The starting design is an antibody Fv modelled against a bacterial DUF5615 domain-containing protein.

Target: MLLDEDSQAKYLVNLLQAAGHDVVTVNLVGLMNRPDSVVLDYARQDQRVLLTRNCDDFHELHQTNPIHSGILAVYQNSDVAKNMSYQLIVKAIANLEAAEYKLNNQFVILNQWNY

Starting design: VH: DVQLQESGPSLVKPSQTLSLTCSVTGDSISDGAWSWIRKFPGNRLEYMGYVFGKGSAAYNPSLKSRISITRDTSKNQYYLDLNSVTTEDTATYYCANFDLDYWGQGTLVTVSA VL: DIVLTQSPATLSVTPGNSVSLSCRASQSIGKVLHWYQQKSHESPRLLIKYASTLESGIPSRFRGRGRGTRFRLSINSVETEDFGMYFCQQPLQSPSTFGGGTKLEIK

Backbone model:
Amino acid sequence: MLLDEDSQAKYLVNLLQAAGHDVVTVNLVGLMNRPDSVVLDYARQDQRVLLTRNCDDFHELHQTNPIHSGILAVYQNSDVAKNMSYQLIVKAIANLEAAEYKLNNQFVILNQWNY
Amino acid sequence: DVQLQESGPSLVKPSQTLSLTCSVTGDSISDGAWSWIRKFPGNRLEYMGYVFGKGSAAYNPSLKSRISITRDTSKNQYYLDLNSVTTEDTATYYCANFDLDYWGQGTLVTVSA
Amino acid sequence: DIVLTQSPATLSVTPGNSVSLSCRASQSIGKVLHWYQQKSHESPRLLIKYASTLESGIPSRFRGRGRGTRFRLSINSVETEDFGMYFCQQPLQSPSTFGGGTKLEIK
């Protein structure tokens, strides 16, 4: 799993690792401040699911070239109370895995898996 | 409280473009995603597509060649354009937020010669 | 596309009786199914998210259940205000789809 610049909070990384995920961040691989296309290409090459809060830009990249290992997008509500906590992000990913949802070539709005 | 309101013509001739506006109050459309849905005579609902606050849109493949959803954040409005309409596009059109927990009142658009 | 099949198409009930509405998905969608009510001349109203979670302000006589491909909406002791159309919806896979609806009408 690759976490983009907006998703790489240390606490979230720790929660994902504790849940058994192999986590890499944009900061760890030296891609800070690089274009989103470069970040997605890295995820493609390394066969990683990309977690992002930058829904617009990665949605556009997905529509241009849908071949990748999966994009999990967390969208932001103006009502902060509706936003996903780090624990809810981990829970939504677990729900995806329990449902055996195939992530290859998919742009998934992770908020829809928060049950 | 978020409120959405549709506006636009109620009658459109075949082959023309159906253009609707959704005016949003109580929230900024710069955040989140914003939807268009329509209900045909006979009570069938169709999800048409959505636009993110920064402008990226996704469309129902059945409409992809004819539909455009755009927004103007300075007016806090987003728009539906449906090209080359036929009588089969006669429906009540709703704007709604992405989560579909806030809906406009709906506007009936009739496509007739 | 994920097809949602609702049954019955029309359900006639005397107020005070209980009813159950069905929604079937063409493939597994986990619990990602929402229920809406639409009364005449009104916009759709979200009743239930994620198969079973009641929205704020929805009467407790409404109950949802199901997972995978089979879902049900139950209304205990139907009231006159409950008559109208009921739709299920999956927002999980693009394009989002709705069921064909069940009309709940007075017997």

Numbering runs sequentially along each chain. Antibody residues are labelled heavy or light, and unlabelled residues belong to the target. All structures and effects on binding here are computed predictions, not measurements.

Heavy CDR-H2 lies along the target helix bearing Asp56, His59 and Gln63. In CDR-H3, heavy Phe98 rests on Tyr75, Ile109 and Gln112, and heavy Asp101 forms a salt bridge with Lys82. CDR-H1 reaches the loop around Ser78, while the light chain covers the target's C-terminal end, including Trp113 and Tyr115. This is the first working design.

## Mutant 1: charged residues

What happens when heavy K54H, heavy D101Y and light K31V are made together?

Result: The mutant is predicted to bind more weakly, and its pose is uncertain. Heavy Lys54 lay against Asp56, heavy Asp101 paired with Lys82, and light Lys31 rested on Tyr115. Removing charges that complement the target is a plausible cause, but no single edit can be blamed.

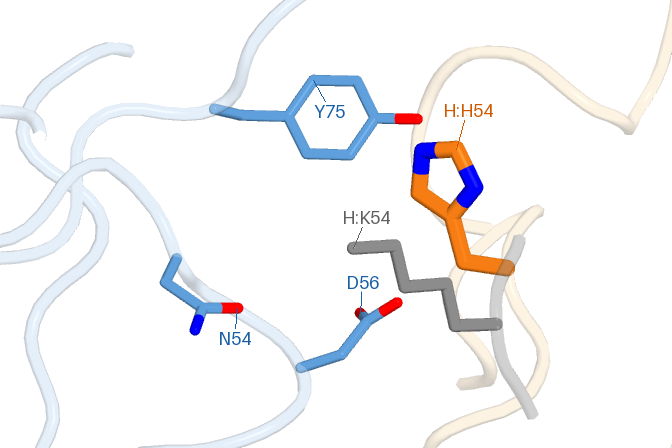
Heavy K54H near Asn54, Asp56 and Tyr75, with the old side chain gray, the new one orange and target residues blue. In every panel, a dashed line is a polar contact in that particular model; some don't hold up in repeat predictions, and the text doesn't count them.

## Mutant 2: heavy 50

What does heavy Y50K do in CDR-H2?

Result: It is expected to reduce affinity, and no reliable pose emerges. The tyrosine only grazed His59 and Ile109. A charged, flexible lysine may suit this partly nonpolar spot poorly, or the ring may support its own loop.

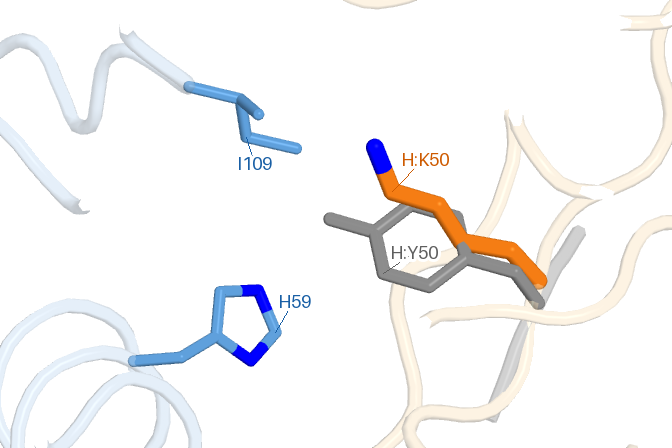
Heavy Y50K beside His59 and Ile109.

## Mutant 3: heavy 53

How does heavy G53S, also in CDR-H2, fare?

Result: The mutant is predicted to bind more tightly and becomes the working design. Serine, like glycine, only brushes Asp56, but heavy Phe52 gains packing on Ile109 and heavy Ser56 gains a hydrogen bond to Glu60. Replacing flexible glycine may settle the loop against the helix.

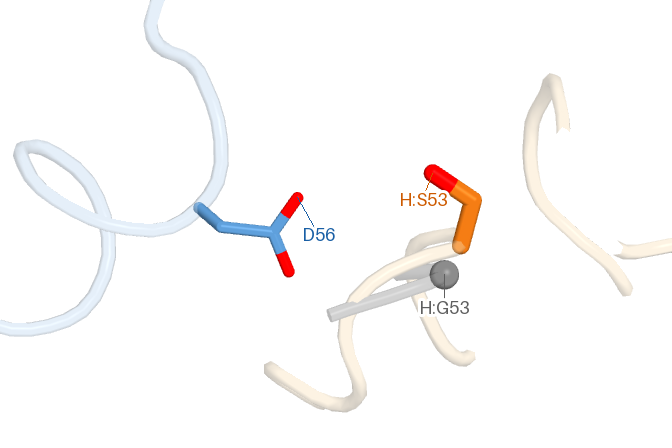
Heavy G53S next to Asp56.

## Mutant 4: across the heavy loops

What follows from heavy D31G, F52V and F98R?

Result: A large reduction in affinity is expected, with no dependable pose. Heavy Asp31 touched Ser78, heavy Phe52 covered Cys55, Asp56, His59, Phe107 and Ile109, and heavy Phe98 met Tyr75, Ile109 and Gln112. Trading both rings for a short valine and a charged arginine probably disrupts the hydrophobic centre, though the edits are not separated.

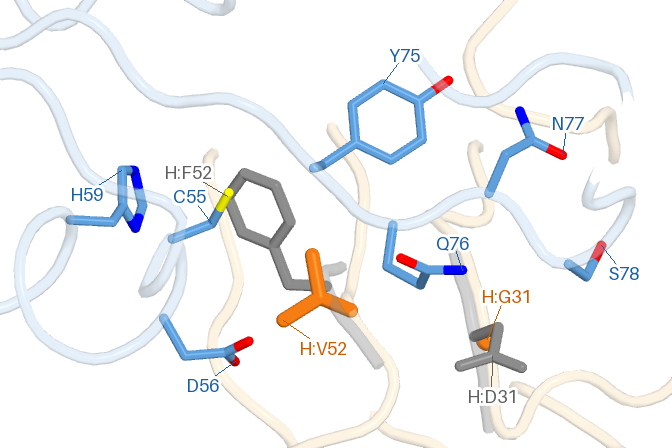
Heavy F52V and D31G laid onto the earlier pose, near Cys55, Asp56, His59 and Ser78.

## Mutant 5: an amide at heavy 99

What is the effect of heavy D99N in CDR-H3?

Result: Weaker binding is predicted, and the placement is doubtful. The aspartate hydrogen-bonded to Tyr75 and formed a salt bridge with Lys82. Asparagine has a similar shape, so it may give up the charge pairing while offering nothing in exchange.

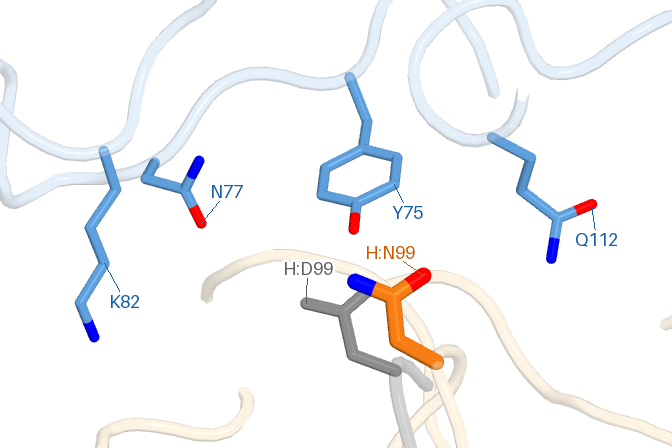
Heavy D99N among Tyr75, Asn77, Lys82 and Gln112.

## Mutant 6: heavy 56

What does heavy S56H do in CDR-H2?

Result: This mutant is predicted to bind much more weakly and cannot be placed with confidence. The serine sat close against the helix, hydrogen-bonding to His59 and Glu60 and, through its backbone, to Asp56. A ring probably cannot fit where that small hydroxyl does.

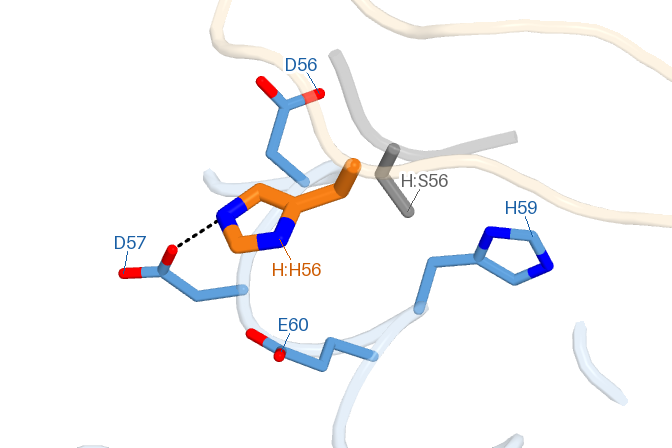
Heavy S56H beside Asp56, Asp57, His59 and Glu60.

## Mutant 7: light 92

How does light L92W in CDR-L3 compare?

Result: Predicted affinity is essentially unchanged, and the edit is not kept. Tryptophan retains leucine's packing on Tyr101 and Trp113 and also reaches Ala99. There seems to be room for bulk here, but little reward for it.

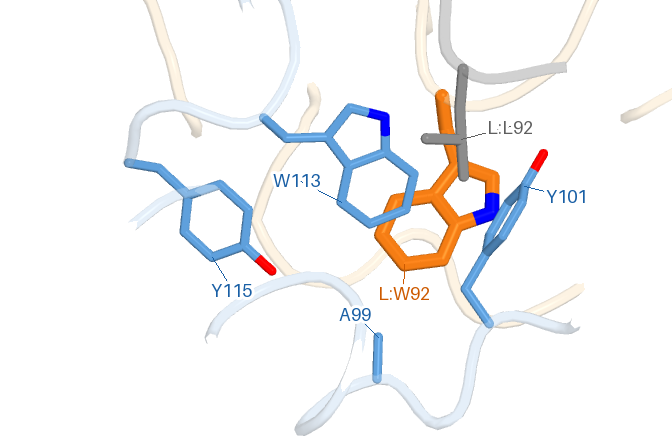
Light L92W with Ala99, Tyr101, Trp113 and Tyr115.

## Mutant 8: heavy 50 and 97

What comes of pairing heavy Y50H with heavy N97Y?

Result: The pair is expected to reduce affinity sharply, leaving the pose unresolved. Heavy Tyr50 had only glancing contact with His59 and Ile109, as did heavy Asn97 with Lys82. These contacts do not explain the loss, although mutant 2 also points to heavy 50 being sensitive.

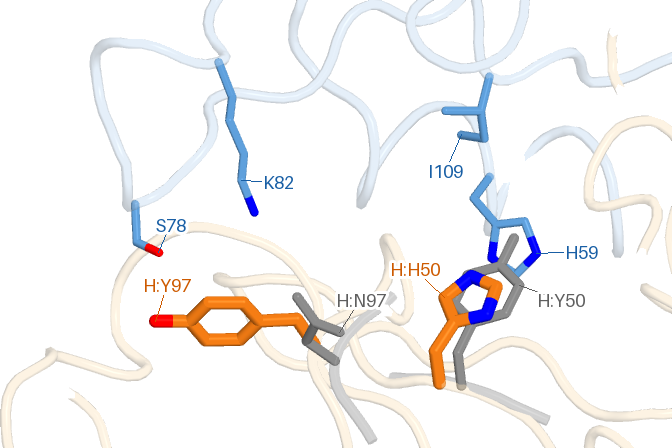
Heavy N97Y and Y50H near His59, Ser78, Lys82 and Ile109.

## Mutant 9: edits on both chains

What happens with heavy F98W, light S28F and light P91Q?

Result: Far weaker binding is predicted, without a trustworthy pose. Heavy Phe98 and light Pro91 both lay against Gln112, while light Ser28 skimmed Ala99. All three replacements are larger, so crowding is possible, as is a change in CDR-L3 shape without its proline.

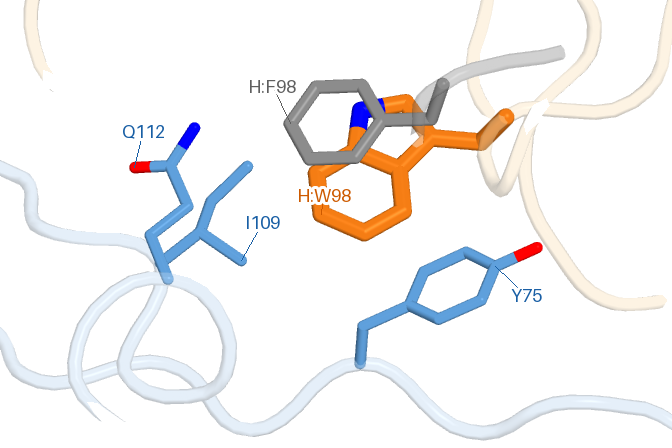
Heavy F98W against Tyr75, Ile109 and Gln112.

## Mutant 10: heavy 98

What does heavy F98L do on its own?

Result: The mutant is predicted to bind about as tightly as the working design, which keeps phenylalanine. Leucine loses the packing on Gln112 but still covers Tyr75 and Ile109. A medium-sized hydrophobic side chain apparently suffices, aromatic or not.

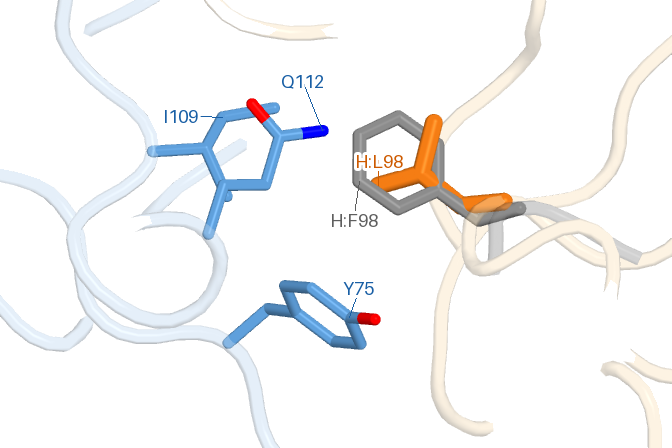
Heavy F98L against Tyr75, Ile109 and Gln112.

## Mutant 11: charge reversal at heavy 99

How does heavy D99K fare?

Result: Reduced affinity is expected. The hydrogen bond to Tyr75 and the salt bridge with Lys82 give way to a faint touch on Tyr75. Placing a positive charge near Lys82 may add repulsion to those losses.

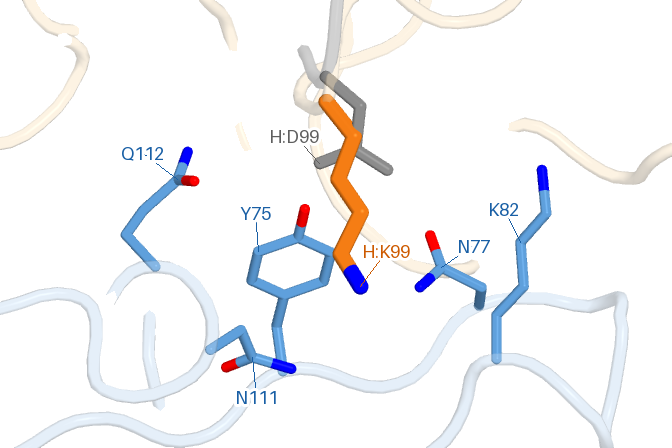
Heavy D99K near Tyr75, Asn77, Lys82 and Gln112.

## Mutant 12: light 32

What is the effect of light V32T in CDR-L1?

Result: It is expected to enhance affinity and joins the working design. Valine lay against Trp113 and Tyr115, whereas threonine rests on Gln112. Threonine keeps the branched shape and adds a hydroxyl, which may better suit these partly polar surroundings.

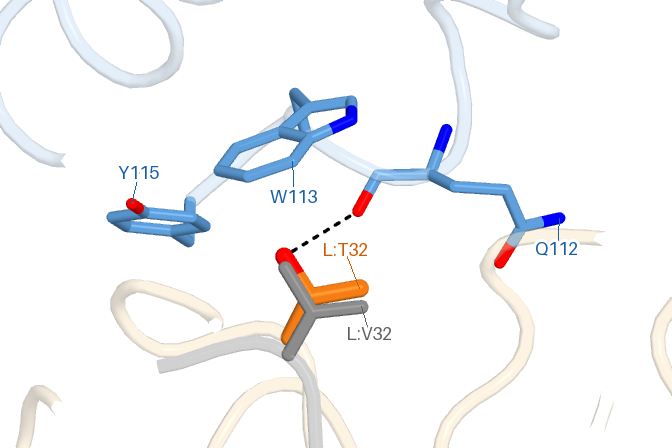
Light V32T beside Gln112, Trp113 and Tyr115.

## Mutant 13: CDR-H2 and CDR-H3

What follows from heavy S56Y, A57P and F98D?

Result: The mutant is predicted to bind far more weakly, and its position is unclear. Each edit has a possible cost. Tyrosine puts a ring where heavy Ser56 bonded to His59, echoing mutant 6. Proline alters the backbone that bonded to Gln63, and aspartate brings charge to the packing site on Tyr75 and Ile109.

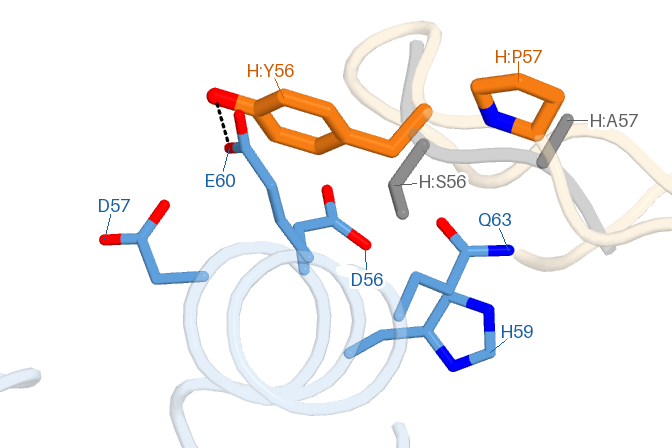
Heavy S56Y and A57P along Asp56, His59, Glu60 and Gln63.

## Mutant 14: CDR-L1 and CDR-L2

What do light G30P and light Y50V do together?

Result: Tighter binding is predicted, and both edits are carried forward. Proline packs against Trp113 and Tyr115, which glycine scarcely reached. Valine stays on Tyr115 but gives up tyrosine's contact with Asn114 and hydrogen bond to the Asn111 backbone. Elsewhere, light Lys31 loses a backbone hydrogen bond to Tyr115, and heavy Lys54 gains a salt bridge with Asp57. A rigid proline against aromatic rings could explain the gain, but either edit may be responsible.

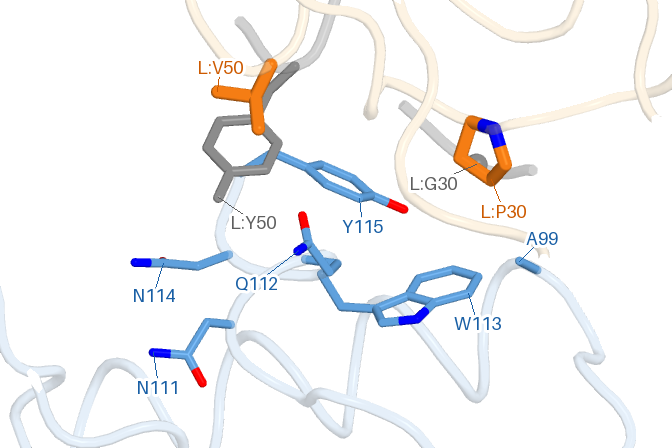
Light Y50V and G30P around Asn111, Trp113, Asn114 and Tyr115.

## Mutant 15: heavy 102

What does heavy Y102E do at the end of CDR-H3?

Result: Little change in affinity is expected, so the working design stands. Tyrosine only grazed Lys82, and glutamate finds no lasting partner. The salt bridge between heavy Lys54 and Asp57 also disappears. An opposite charge near a target lysine does not guarantee a pairing.

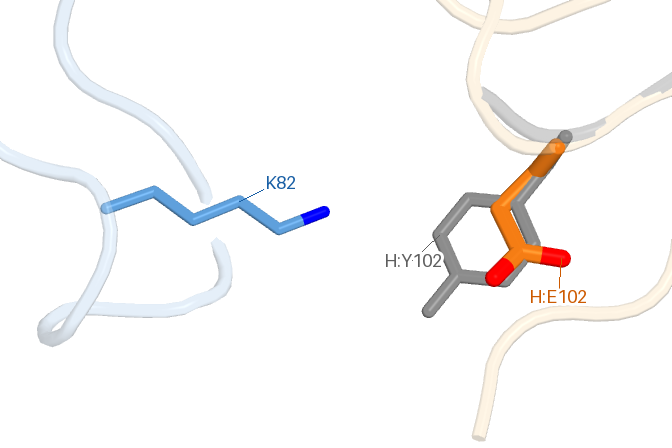
Heavy Y102E near Lys82.

## Mutant 16: heavy 99 and light 92

How do heavy D99G and light L92Q fare together?

Result: They are expected to reduce affinity greatly. Glycine loses the hydrogen bond that heavy Asp99 makes to Asn77 in the working design. Glutamine leaves leucine's site on Gln112 and Trp113 and bonds to Tyr101 and Lys102. Heavy Ala57 also loses Gln63, and light Pro30 loses Trp113. The antibody appears to shift, with the new bonds failing to compensate.

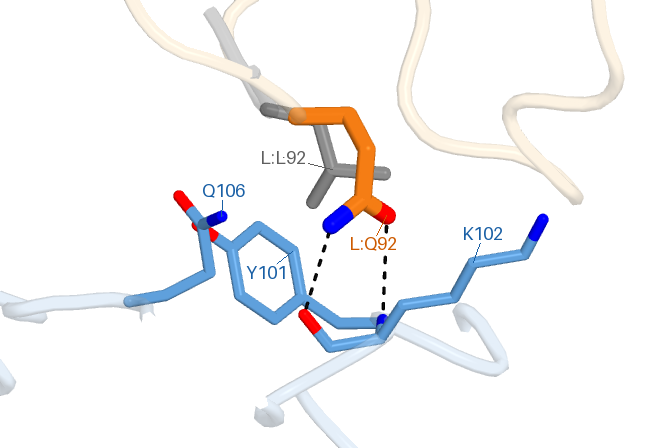
Light L92Q near Tyr101, Lys102 and Gln106, with the old binder laid onto the new pose.

## Mutant 17: light 30

What is the effect of light P30V?

Result: Much weaker binding is predicted. Valine keeps Trp113 but exchanges Tyr115 for Ala99, and light Thr32 loses a hydrogen bond to the Gln112 backbone. Gains elsewhere, including a bond from light His34 to Gln112, do not offset the change. Since valine is also nonpolar, proline's value probably lies in shaping the loop.

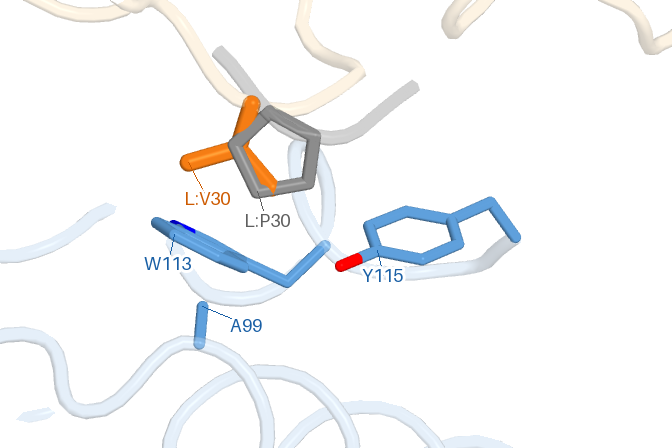
Light P30V with Ala99, Trp113 and Tyr115.

## Mutant 18: CDR-H3 and CDR-L3

What happens with heavy D99M, light L92S and light S94F?

Result: This mutant is predicted to bind more tightly and becomes the working design. Methionine trades the hydrogen bond to Asn77 for packing on Tyr75. Serine keeps Trp113 but leaves Gln112, and light 94 has no stable target contact before or after. Light Pro30 moves from Tyr115 to Ala99, light Thr32 moves from Gln112 to Trp113, and heavy Tyr50 gains packing on His59. Methionine may supply packing that asparagine, lysine and glycine could not, though its contribution is not isolated.

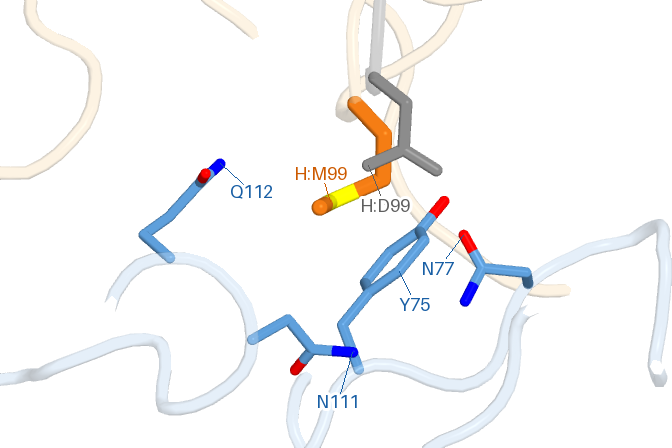
Heavy D99M near Tyr75, Asn77, Asn111 and Gln112.

## The final design

Mutant 18 is the best design overall. It carries heavy G53S and D99M with light G30P, V32T, Y50V, L92S and S94F, and is predicted to bind far more tightly than the start, in a confident pose.

Final design: VH: DVQLQESGPSLVKPSQTLSLTCSVTGDSISDGAWSWIRKFPGNRLEYMGYVFSKGSAAYNPSLKSRISITRDTSKNQYYLDLNSVTTEDTATYYCANFMLDYWGQGTLVTVSA VL: DIVLTQSPATLSVTPGNSVSLSCRASQSIPKTLHWYQQKSHESPRLLIKVASTLESGIPSRFRGRGRGTRFRLSINSVETEDFGMYFCQQPSQFPSTFGGGTKLEIK

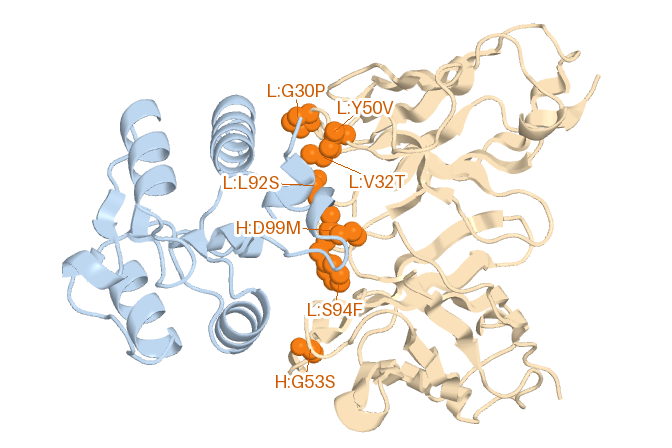
The final complex, with the target pale blue, the binder pale orange and side chains that differ from the start as orange spheres.

## What the target wants

Along the helix from Cys55 to Gln63, the predictions favor small polar residues beside aromatic ones. Heavy Ser53 bonds to Asp56 and heavy Ser56 to His59, while heavy Tyr50 and Phe52 provide packing. Rings at heavy 56 and lysine at heavy 50 are disfavored.

Over Tyr75 and Ile109, they favor phenylalanine or leucine at heavy 98. Heavy 99 can pair through aspartate or, in the final combination, pack through methionine, while asparagine and lysine fare worse. Complementary charges flank this centre, with heavy Lys54 meeting Asp57, and heavy Asp101 and light Glu55 meeting Lys82, though none was tested alone.

From Gln112 to Tyr115, the predictions favor compact light-chain residues, with proline at 30 and threonine at 32, accompanied by valine at 50 and proline at 91. Valine at light 30 is the clearest edit to avoid here, and extra bulk at light 92 brings no predicted benefit.